# Side-chain replacements in a minibinder against a Streptomyces TIR domain-containing protein

The target is a TIR domain-containing protein from Streptomyces.

Target sequence: MDYEWDVFISYSHRGHVKDWVKNHFQEELTKSLWDVLPDDPRIFVDYEIPNGTHWPEKLEDALLKSRCLVAIWSPPYFRSEWCMAEWVSMRMRQAALQEANGQAPTLIYPIRFADGDHFHPDAKATQQCRDLSKYGHDREQFRDTPDYMDFQKEMRTVAEEIAELLACTPEWQAGWPVDRPDAFTKVPQSRLPRL

Starting binder sequence: SVNFLRQLIRFAIYQGGGEPLDWAYEEIKEEMKDNLDEAKELYKILNTDDYNKLTDAQKLKLFKKVESYILNGDYSGMLRVIKEYVEEKKQ

Here is the predicted structure of the unmutated complex.
């Protein structure tokens, strides 16, 4: 048994993020990773709102078999129990690796996707948090703009950074830790919106 | 909502200092607008070197200790637990 995915794309299904990921981000990341990885990139992304059954098991299984998490940090991300569980699960994996090996690789590649009044680019520049908000145009017509060429250049850099992160991922292990969304505020799974 | 604040503080505790904390802190201030002194003190603690020496495993345990205080709106209790935990782990 081994990893099935190189990248798990974690994003809120709310607002412009879903359409931007679907129309632009996934395609450009895939193409850019093709240029830098030895094999075809394997990217997990779930665009479907679950109809209730086996929803946590599908996402959990994909996460357990993913090398790293690409987290699209938008304000609705932090309102999503599932996005937070995905992010926390990868933090738990890093913690387990630190305890076992004395050091842990970085398993999360965060991308800022928000208008900038709350994120000053230079304030705490020690974090690797690439900001793609400038390119956050969800309509397909974005492809026909001059900014799209700049977006493609940014995505090449993103892919290079992700490839460096992937080169340091550990051998796959059964039983990676997982944070499951809590029963504290239960909603029937057939009615769970992904925020 | 209290559940959103719980998630924001969970994120802040696990993240610790750095750029993403600043972004979460803006949201925390809105959710804690009647308790801004406590929100500011939380932000200050999470940015200390002593806090940021905690391991991810320790941060996970810390959140479990404070979760009920957050849900009950007892932010002074939350802060006391965080300060005591950090002090205990300094050895």
């Amino acid at each position: 048994m081994d990893y099935e995915w190189d990248v798990f794309i974690s994003y809120s299904h709310r607002g412009h993020v879903k359409d931007w990921v679907k129309n632009h981000f996934q395609e450009e990341l895939t193409k850019s990773l093709w240029d830098v990885l030895p094999d075809d990139p394997r990217i997990f992304v779930d665009y479907e709102i679950p109809n209730g059954t086996h929803w946590p098991e599908k996402l959990e299984d994909a996460l357990l078999k993913s090398r790293c998490l690409v987290a699209i940090w938008s304000p609705p991300y932090f309102r999503s129990e599932w996005c937070m569980a995905e992010w926390v699960s990868m933090r738990m994996r890093q913690a387990a690796l630190q305890e076992a090996n004395g050091q842990a690789p970085t398993l999360i590649y965060p991308i800022r996707f928000a208008d900038g009044d709350h994120f000053h680019p230079d304030a705490k520049a020690t974090q690797q948090c690439r900001d793609l908000s400038k390119y956050g145009h969800d309509r397909e017509q974005f492809r026909d703009t001059p900014d799209y060429m700049d977006f493609q250049k940014e995505m090449r850099t993103v892919a290079e950074e992700i490839a460096e992160l992937l080169a340091c991922t550990p051998e796959w292990q059964a039983g990676w830790p997982v944070d499951r969304p809590d029963a504290f505020t239960k909603v029937p799974q057939s009615r769970l919106p992904r925020l | 909502s209290v559940n959103f604040l719980r998630q924001l503080i969970r994120f802040a505790i696990y993240q610790g200092g750095g750029e993403p904390l600043d972004w979460a802190y803006e949201e925390i201030k809105e959710e804690m607008k009647d308790n801004l002194d406590e929100a500011k003190e939380l932000y200050k603690i999470l940015n200390t070197d002593d806090y940021n020496k905690l391991t991810d495993a320790q941060k996970l345990k810390l959140f479990k200790k404070v979760e009920s205080y957050i849900l009950n709106g007892d932010y002074s209790g939350m802060l006391r637990v965080i300060k005591e935990y950090v002090e205990e782990k300094k050895q």

All structures and binding outcomes described here are computed predictions, and none has been measured.

Trial 1. The starting binder serves as the first working design. Glu19Ser shortens a helix 2 side chain that only grazes the target's Phe119, His120 and Lys124. In this variant, the predicted interaction with the target is preserved. Serine rests against target Lys124 and Ala125, while binder Asn3 loses its hydrogen bond to target Glu81. The glutamate seems to contribute little, and the replacement is not carried forward.

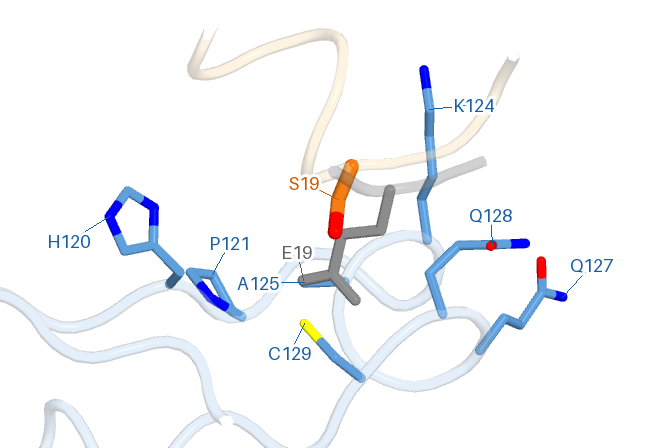
Glu19Ser, with the old side chain in gray, the new one in orange and target residues, including His120, Lys124 and Ala125, in blue. Dashes in these pictures mark polar contacts in a single prediction; the text counts only contacts that most of the models share.

Trial 2. Phe11Gly removes a helix 1 ring that nestles among the target's Trp73, Phe78, Met84 and Trp87. Against the working design, predicted binding is weaker. No reliable bound arrangement emerges, probably because glycine leaves this hydrophobic cluster unfilled. Phe11 stays.

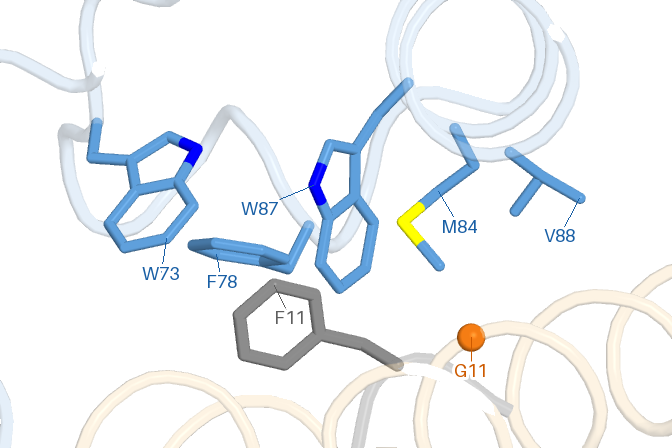
Phe11Gly with target Trp73, Phe78, Met84 and Trp87.

Trial 3. Asp22Glu lengthens an acidic residue on helix 2 that just reaches target Lys124. The replacement is worth a look because it leaves predicted binding about where it was. Glutamate finds no lasting partner, which suggests that it faces mostly solvent, and contacts elsewhere rearrange to no net effect. Asp22 is retained.

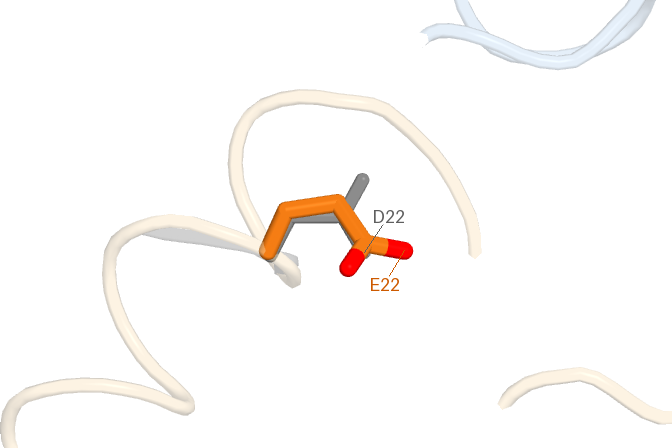
Asp22Glu, with the old binder superimposed on the new pose and no target residue near enough to draw.

Trial 4. Tyr14Leu changes a helix 1 residue that lies against target Trp87 and Val88 and has a backbone hydrogen bond with target Arg91. In terms of predicted binding, it is an improvement over the working design. Leucine makes the same contacts, so these alone do not explain the gain, though a smaller nonpolar side chain may fit the surface more easily. Leu14 joins the working design.

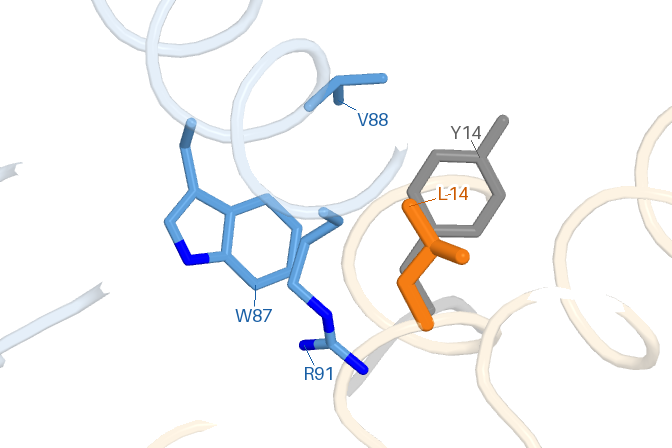
Tyr14Leu with target Trp87, Val88 and Arg91.

Trial 5. Trp23Glu puts an acid on helix 2 in place of an indole that touches target Trp73, Phe78 and Arg112. The model indicates that this weakens the interface. Glutamate forms a salt bridge with Arg112 but gives up the aromatic packing, and the ion pair apparently cannot repay that loss. Trp23 stays.

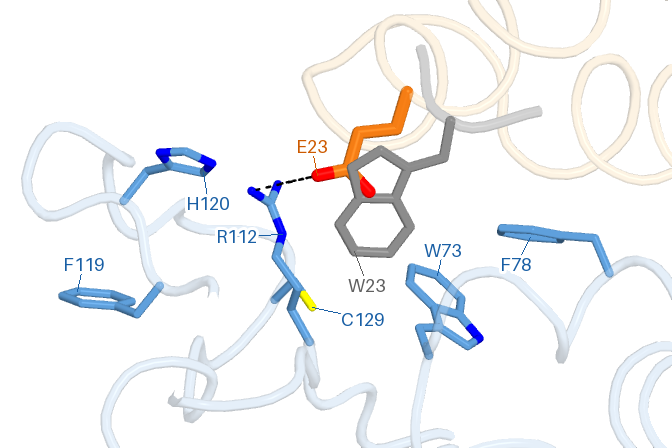
Trp23Glu with target Trp73, Phe78 and Arg112.

Trial 6. Phe11Leu substitutes a branched aliphatic side chain for the ring that meets target Trp73, Phe78, Met84 and Trp87. In this variant, the computed interaction is greatly weakened. The binder cannot be placed with confidence, which suggests that hydrophobicity is not enough and that the cluster needs the reach and flat face of a ring. Phe11 is kept.

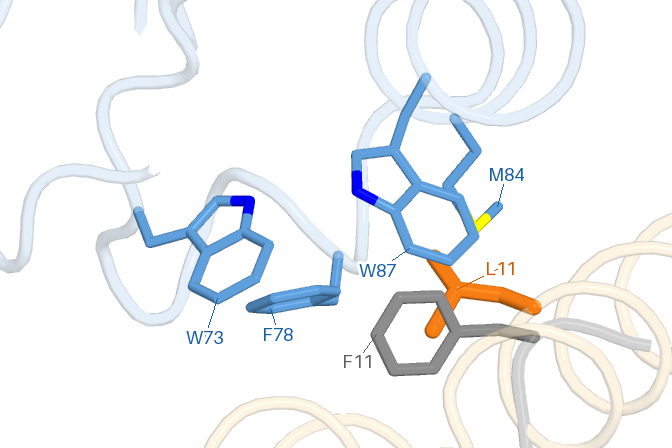
Phe11Leu with target Trp73, Phe78, Met84 and Trp87.

Trial 7. Leu14Trp enlarges the helix 1 residue beside target Trp87 and Val88. Compared with the working design, predicted binding is much weaker. Tryptophan keeps the Trp87 contact and the backbone hydrogen bond, but leaves Val88 and spreads over target Arg91, Met92 and Ala95. Binder Leu60 loses its own contact with Met92, so the indole may be crowding a surface that helix 5 already uses. Leu14 remains.

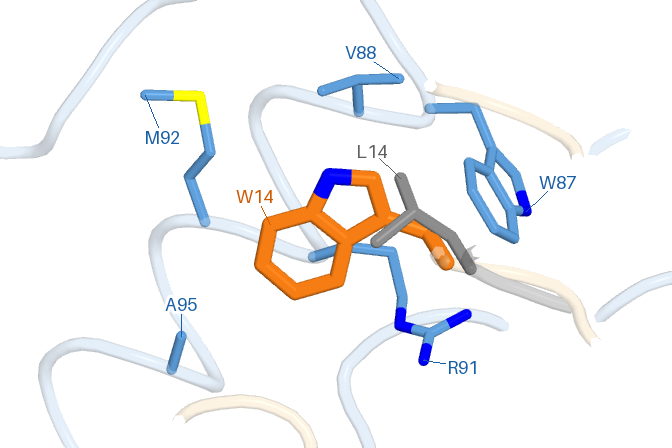
Leu14Trp with target Trp87, Val88, Arg91, Met92 and Ala95.

Trial 8. Asp56Gln neutralizes a helix 5 residue that forms a salt bridge with target Arg91, hydrogen bonds to Gln94 and sits against Arg91 and Ala95. The replacement deserves attention because it severely impairs predicted binding. Glutamine retains only the Ala95 contact, the binder shifts, and binder Leu60 parts from target Met92. The charge pair probably holds helix 5 in register, and Asp56 stays.

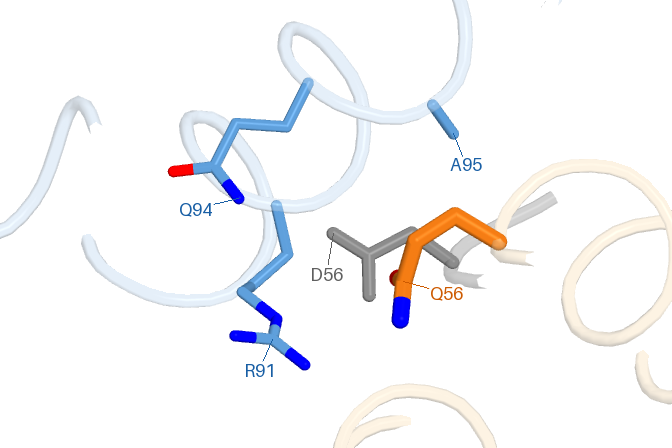
Asp56Gln with target Arg91, Gln94 and Ala95.

Trial 9. Leu14Asp introduces a charge where leucine covers target Trp87 and Val88. For predicted binding, this is a large step backward from the working design. The model settles on no dependable complex. A likely reason is the cost of stripping water from a carboxylate to press it against nonpolar side chains. The replacement is dropped.

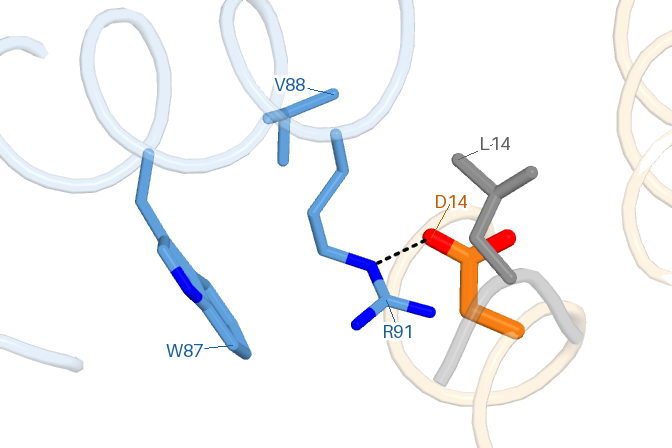
Leu14Asp with target Trp87, Val88 and Arg91.

Trial 10. Asp56Met places a flexible nonpolar chain where aspartate engages target Arg91, Gln94 and Ala95. According to the model, the interface weakens. Methionine still lies along Arg91 and Ala95, but the salt bridge and hydrogen bond are gone and the binder moves. Packing appears to make up for only part of the polar interactions, so Asp56 is kept.

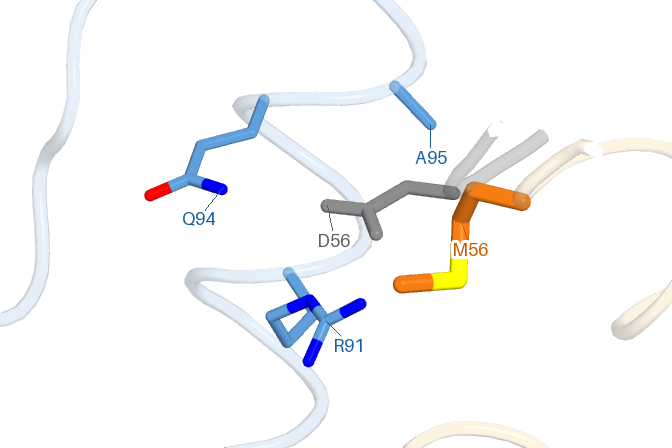
Asp56Met with target Arg91, Gln94 and Ala95.

Trial 11. Phe11Asn sets a small amide in place of the ring among target Trp73, Phe78, Met84 and Trp87. In this variant, the predicted interaction is much weaker. Asparagine reaches Met84 and Trp87 but neither Trp73 nor Phe78, and the binder repositions, losing some helix 5 contacts. The side chain is probably both too short and too polar. Phe11 stays.

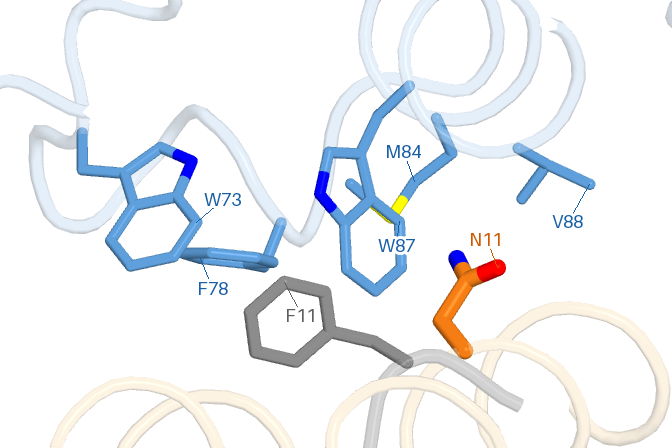
Phe11Asn with target Trp73, Phe78, Met84 and Trp87.

Trial 12. Asn3Phe replaces an amide near the start of helix 1 that hydrogen bonds to target Glu81. Relative to the working design, computed binding is weaker. The ring only brushes target Asp182, although binder Arg6 gains a salt bridge to that residue. The replacement seems to trade a hydrogen bond for a largely exposed hydrophobic group, and it is not adopted.

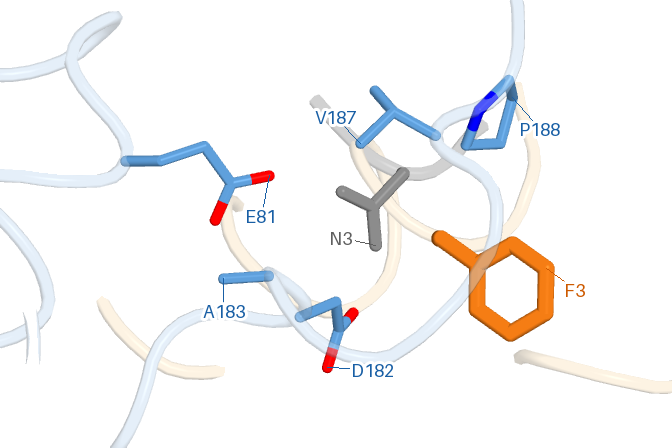
Asn3Phe with target Glu81 and Asp182.

Trial 13. Glu19Met removes the charge from a helix 2 residue that, in the current working design, touches target His120 and forms a salt bridge with target Arg112. The replacement is of interest because it hardly moves predicted binding. Methionine leans on target Arg112 and Cys129, and binder Trp23 gains contact with target Ser74 and Pro75. Taken with the serine variant, this suggests a tolerant position. Glu19 remains.

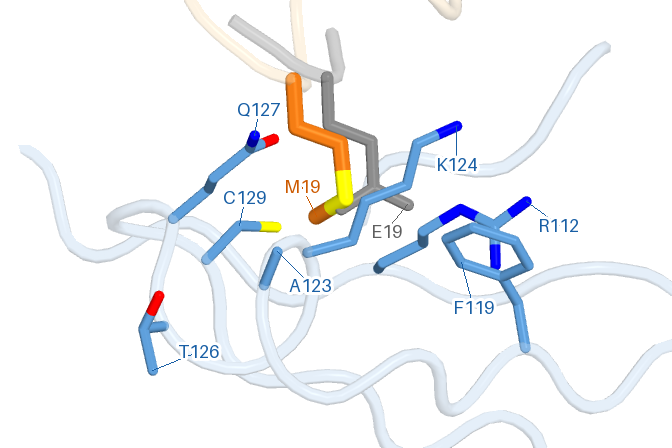
Glu19Met with target Arg112, Phe119 and Cys129.

Trial 14. Asp56His brings an imidazole to the site where aspartate meets target Arg91, Gln94 and Ala95. In terms of predicted binding, it falls far behind the working design. Histidine contacts target Met92 and Ala95, and as the binder shifts, its Leu14 leaves target Trp87 and Val88. Losing the Arg91 salt bridge again appears to unsettle the wider interface. Asp56 stays.

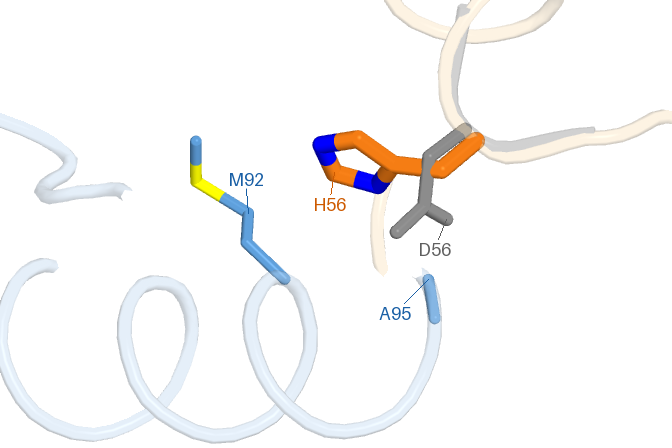
Asp56His with target Met92 and Ala95, the old binder superimposed on the new pose.

Trial 15. Trp23Lys puts a positive charge where the indole rests on target Trp73, Phe78 and Arg112. The model reports a greatly weakened interface. It also gives no trustworthy placement for the binder. Like glutamate, lysine lacks the broad aromatic surface, but it may be repelled by Arg112 as well, which would account for the heavier penalty. Trp23 is retained.

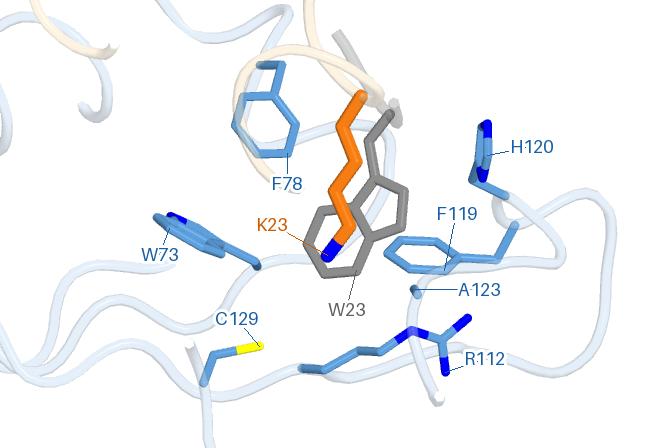
Trp23Lys with target Trp73, Phe78 and Arg112.

Trial 16. Arg10Ala trims a helix 1 residue that touches target Val88 and forms a salt bridge with target Asp179. In this variant, the predicted interaction is greatly strengthened. Alanine keeps the Val88 contact, the binder shifts, and binder Arg6 takes over the bridge to Asp179. Binder Asn3 now hydrogen bonds to the backbone of target Pro181 and binder Phe4 meets target Glu81, although binder Leu14 and Ala57 lose touch with target Val88 and Glu99, respectively. Removing the long side chain plausibly lets helix 1 seat better without leaving Asp179 unpaired. Ala10 joins Leu14 in the working design.

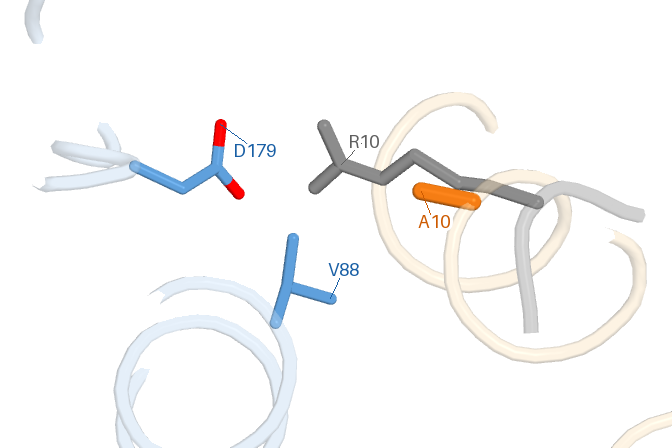
Arg10Ala with target Val88 and Asp179.

Trial 17. Phe11His offers a smaller, polar ring to target Trp73, Phe78, Met84 and Trp87, all of which phenylalanine still touches. Against the working design, predicted binding is far weaker. Histidine keeps these contacts except that with Trp73, and binder Leu8 loses contact with target Met84. A flat ring alone seems insufficient, so size and hydrophobicity probably matter too. Phe11 stays.

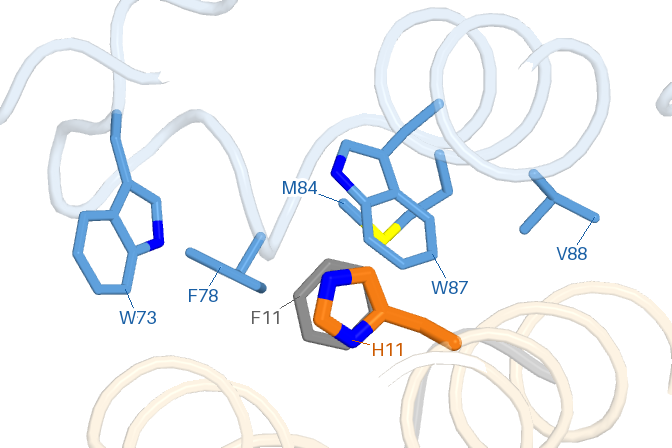
Phe11His with target Trp73, Phe78, Met84 and Trp87.

Trial 18. Pro20Gly removes a rigid helix 2 ring that lies against target Trp73. The replacement merits a look because it improves predicted binding. Glycine only skims target Trp73 and Phe78, but binder Asp22 now reaches target Ala123, and binder Thr55, in a loop, touches and hydrogen bonds to target Gln98. The bond from binder Asn3 to target Pro181 is lost. The benefit is probably indirect, with less bulk or a freer backbone letting other residues settle. Gly20 is carried forward.

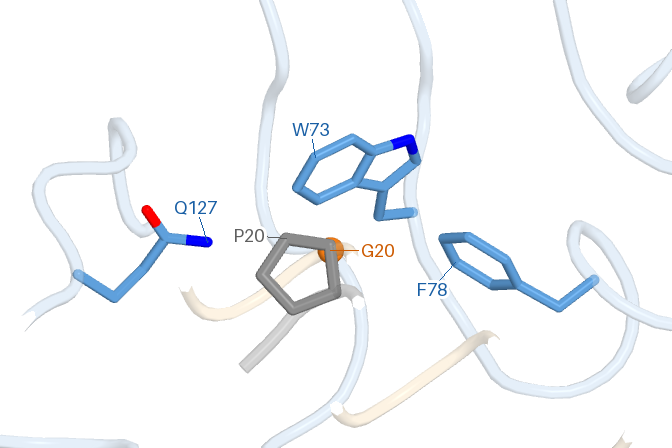
Pro20Gly with target Trp73, Phe78 and Gln127.

The best design overall combines Tyr14Leu, Arg10Ala and Pro20Gly. Its interface is modelled with confidence, and it is predicted to bind far better than the starting binder.

Final binder sequence: SVNFLRQLIAFAILQGGGEGLDWAYEEIKEEMKDNLDEAKELYKILNTDDYNKLTDAQKLKLFKKVESYILNGDYSGMLRVIKEYVEEKKQ

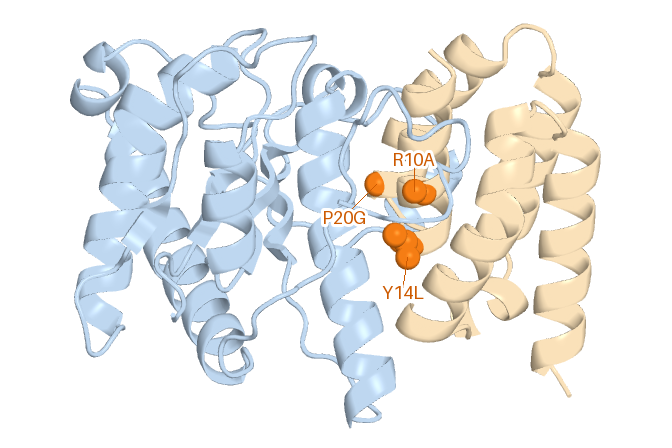
The whole final complex, with the target in pale blue, the binder in pale orange and the side chains that differ from the start as orange spheres.

The predictions favor a binder that covers the target's hydrophobic surface with large aromatic side chains and pairs an acid with its Arg91. Binder position 11 does best with phenylalanine, set among target Trp73, Phe78, Met84 and Trp87. Position 23 favors tryptophan beside target Phe78, and position 56 favors aspartate, which engages both Arg91 and Gln94 of the target.

Around these anchors, the predictions favor modest size: leucine at binder position 14, alanine at 10 and glycine at 20, with binder Arg6 supplying the salt bridge to target Asp179. Positions 19 and 22 tolerate the replacements tried. The binder features to avoid are smaller or polar residues at 11, a charge of either sign at 23, loss of the acid at 56, a bulky ring or an acid at 14, and an exposed hydrophobic ring at 3.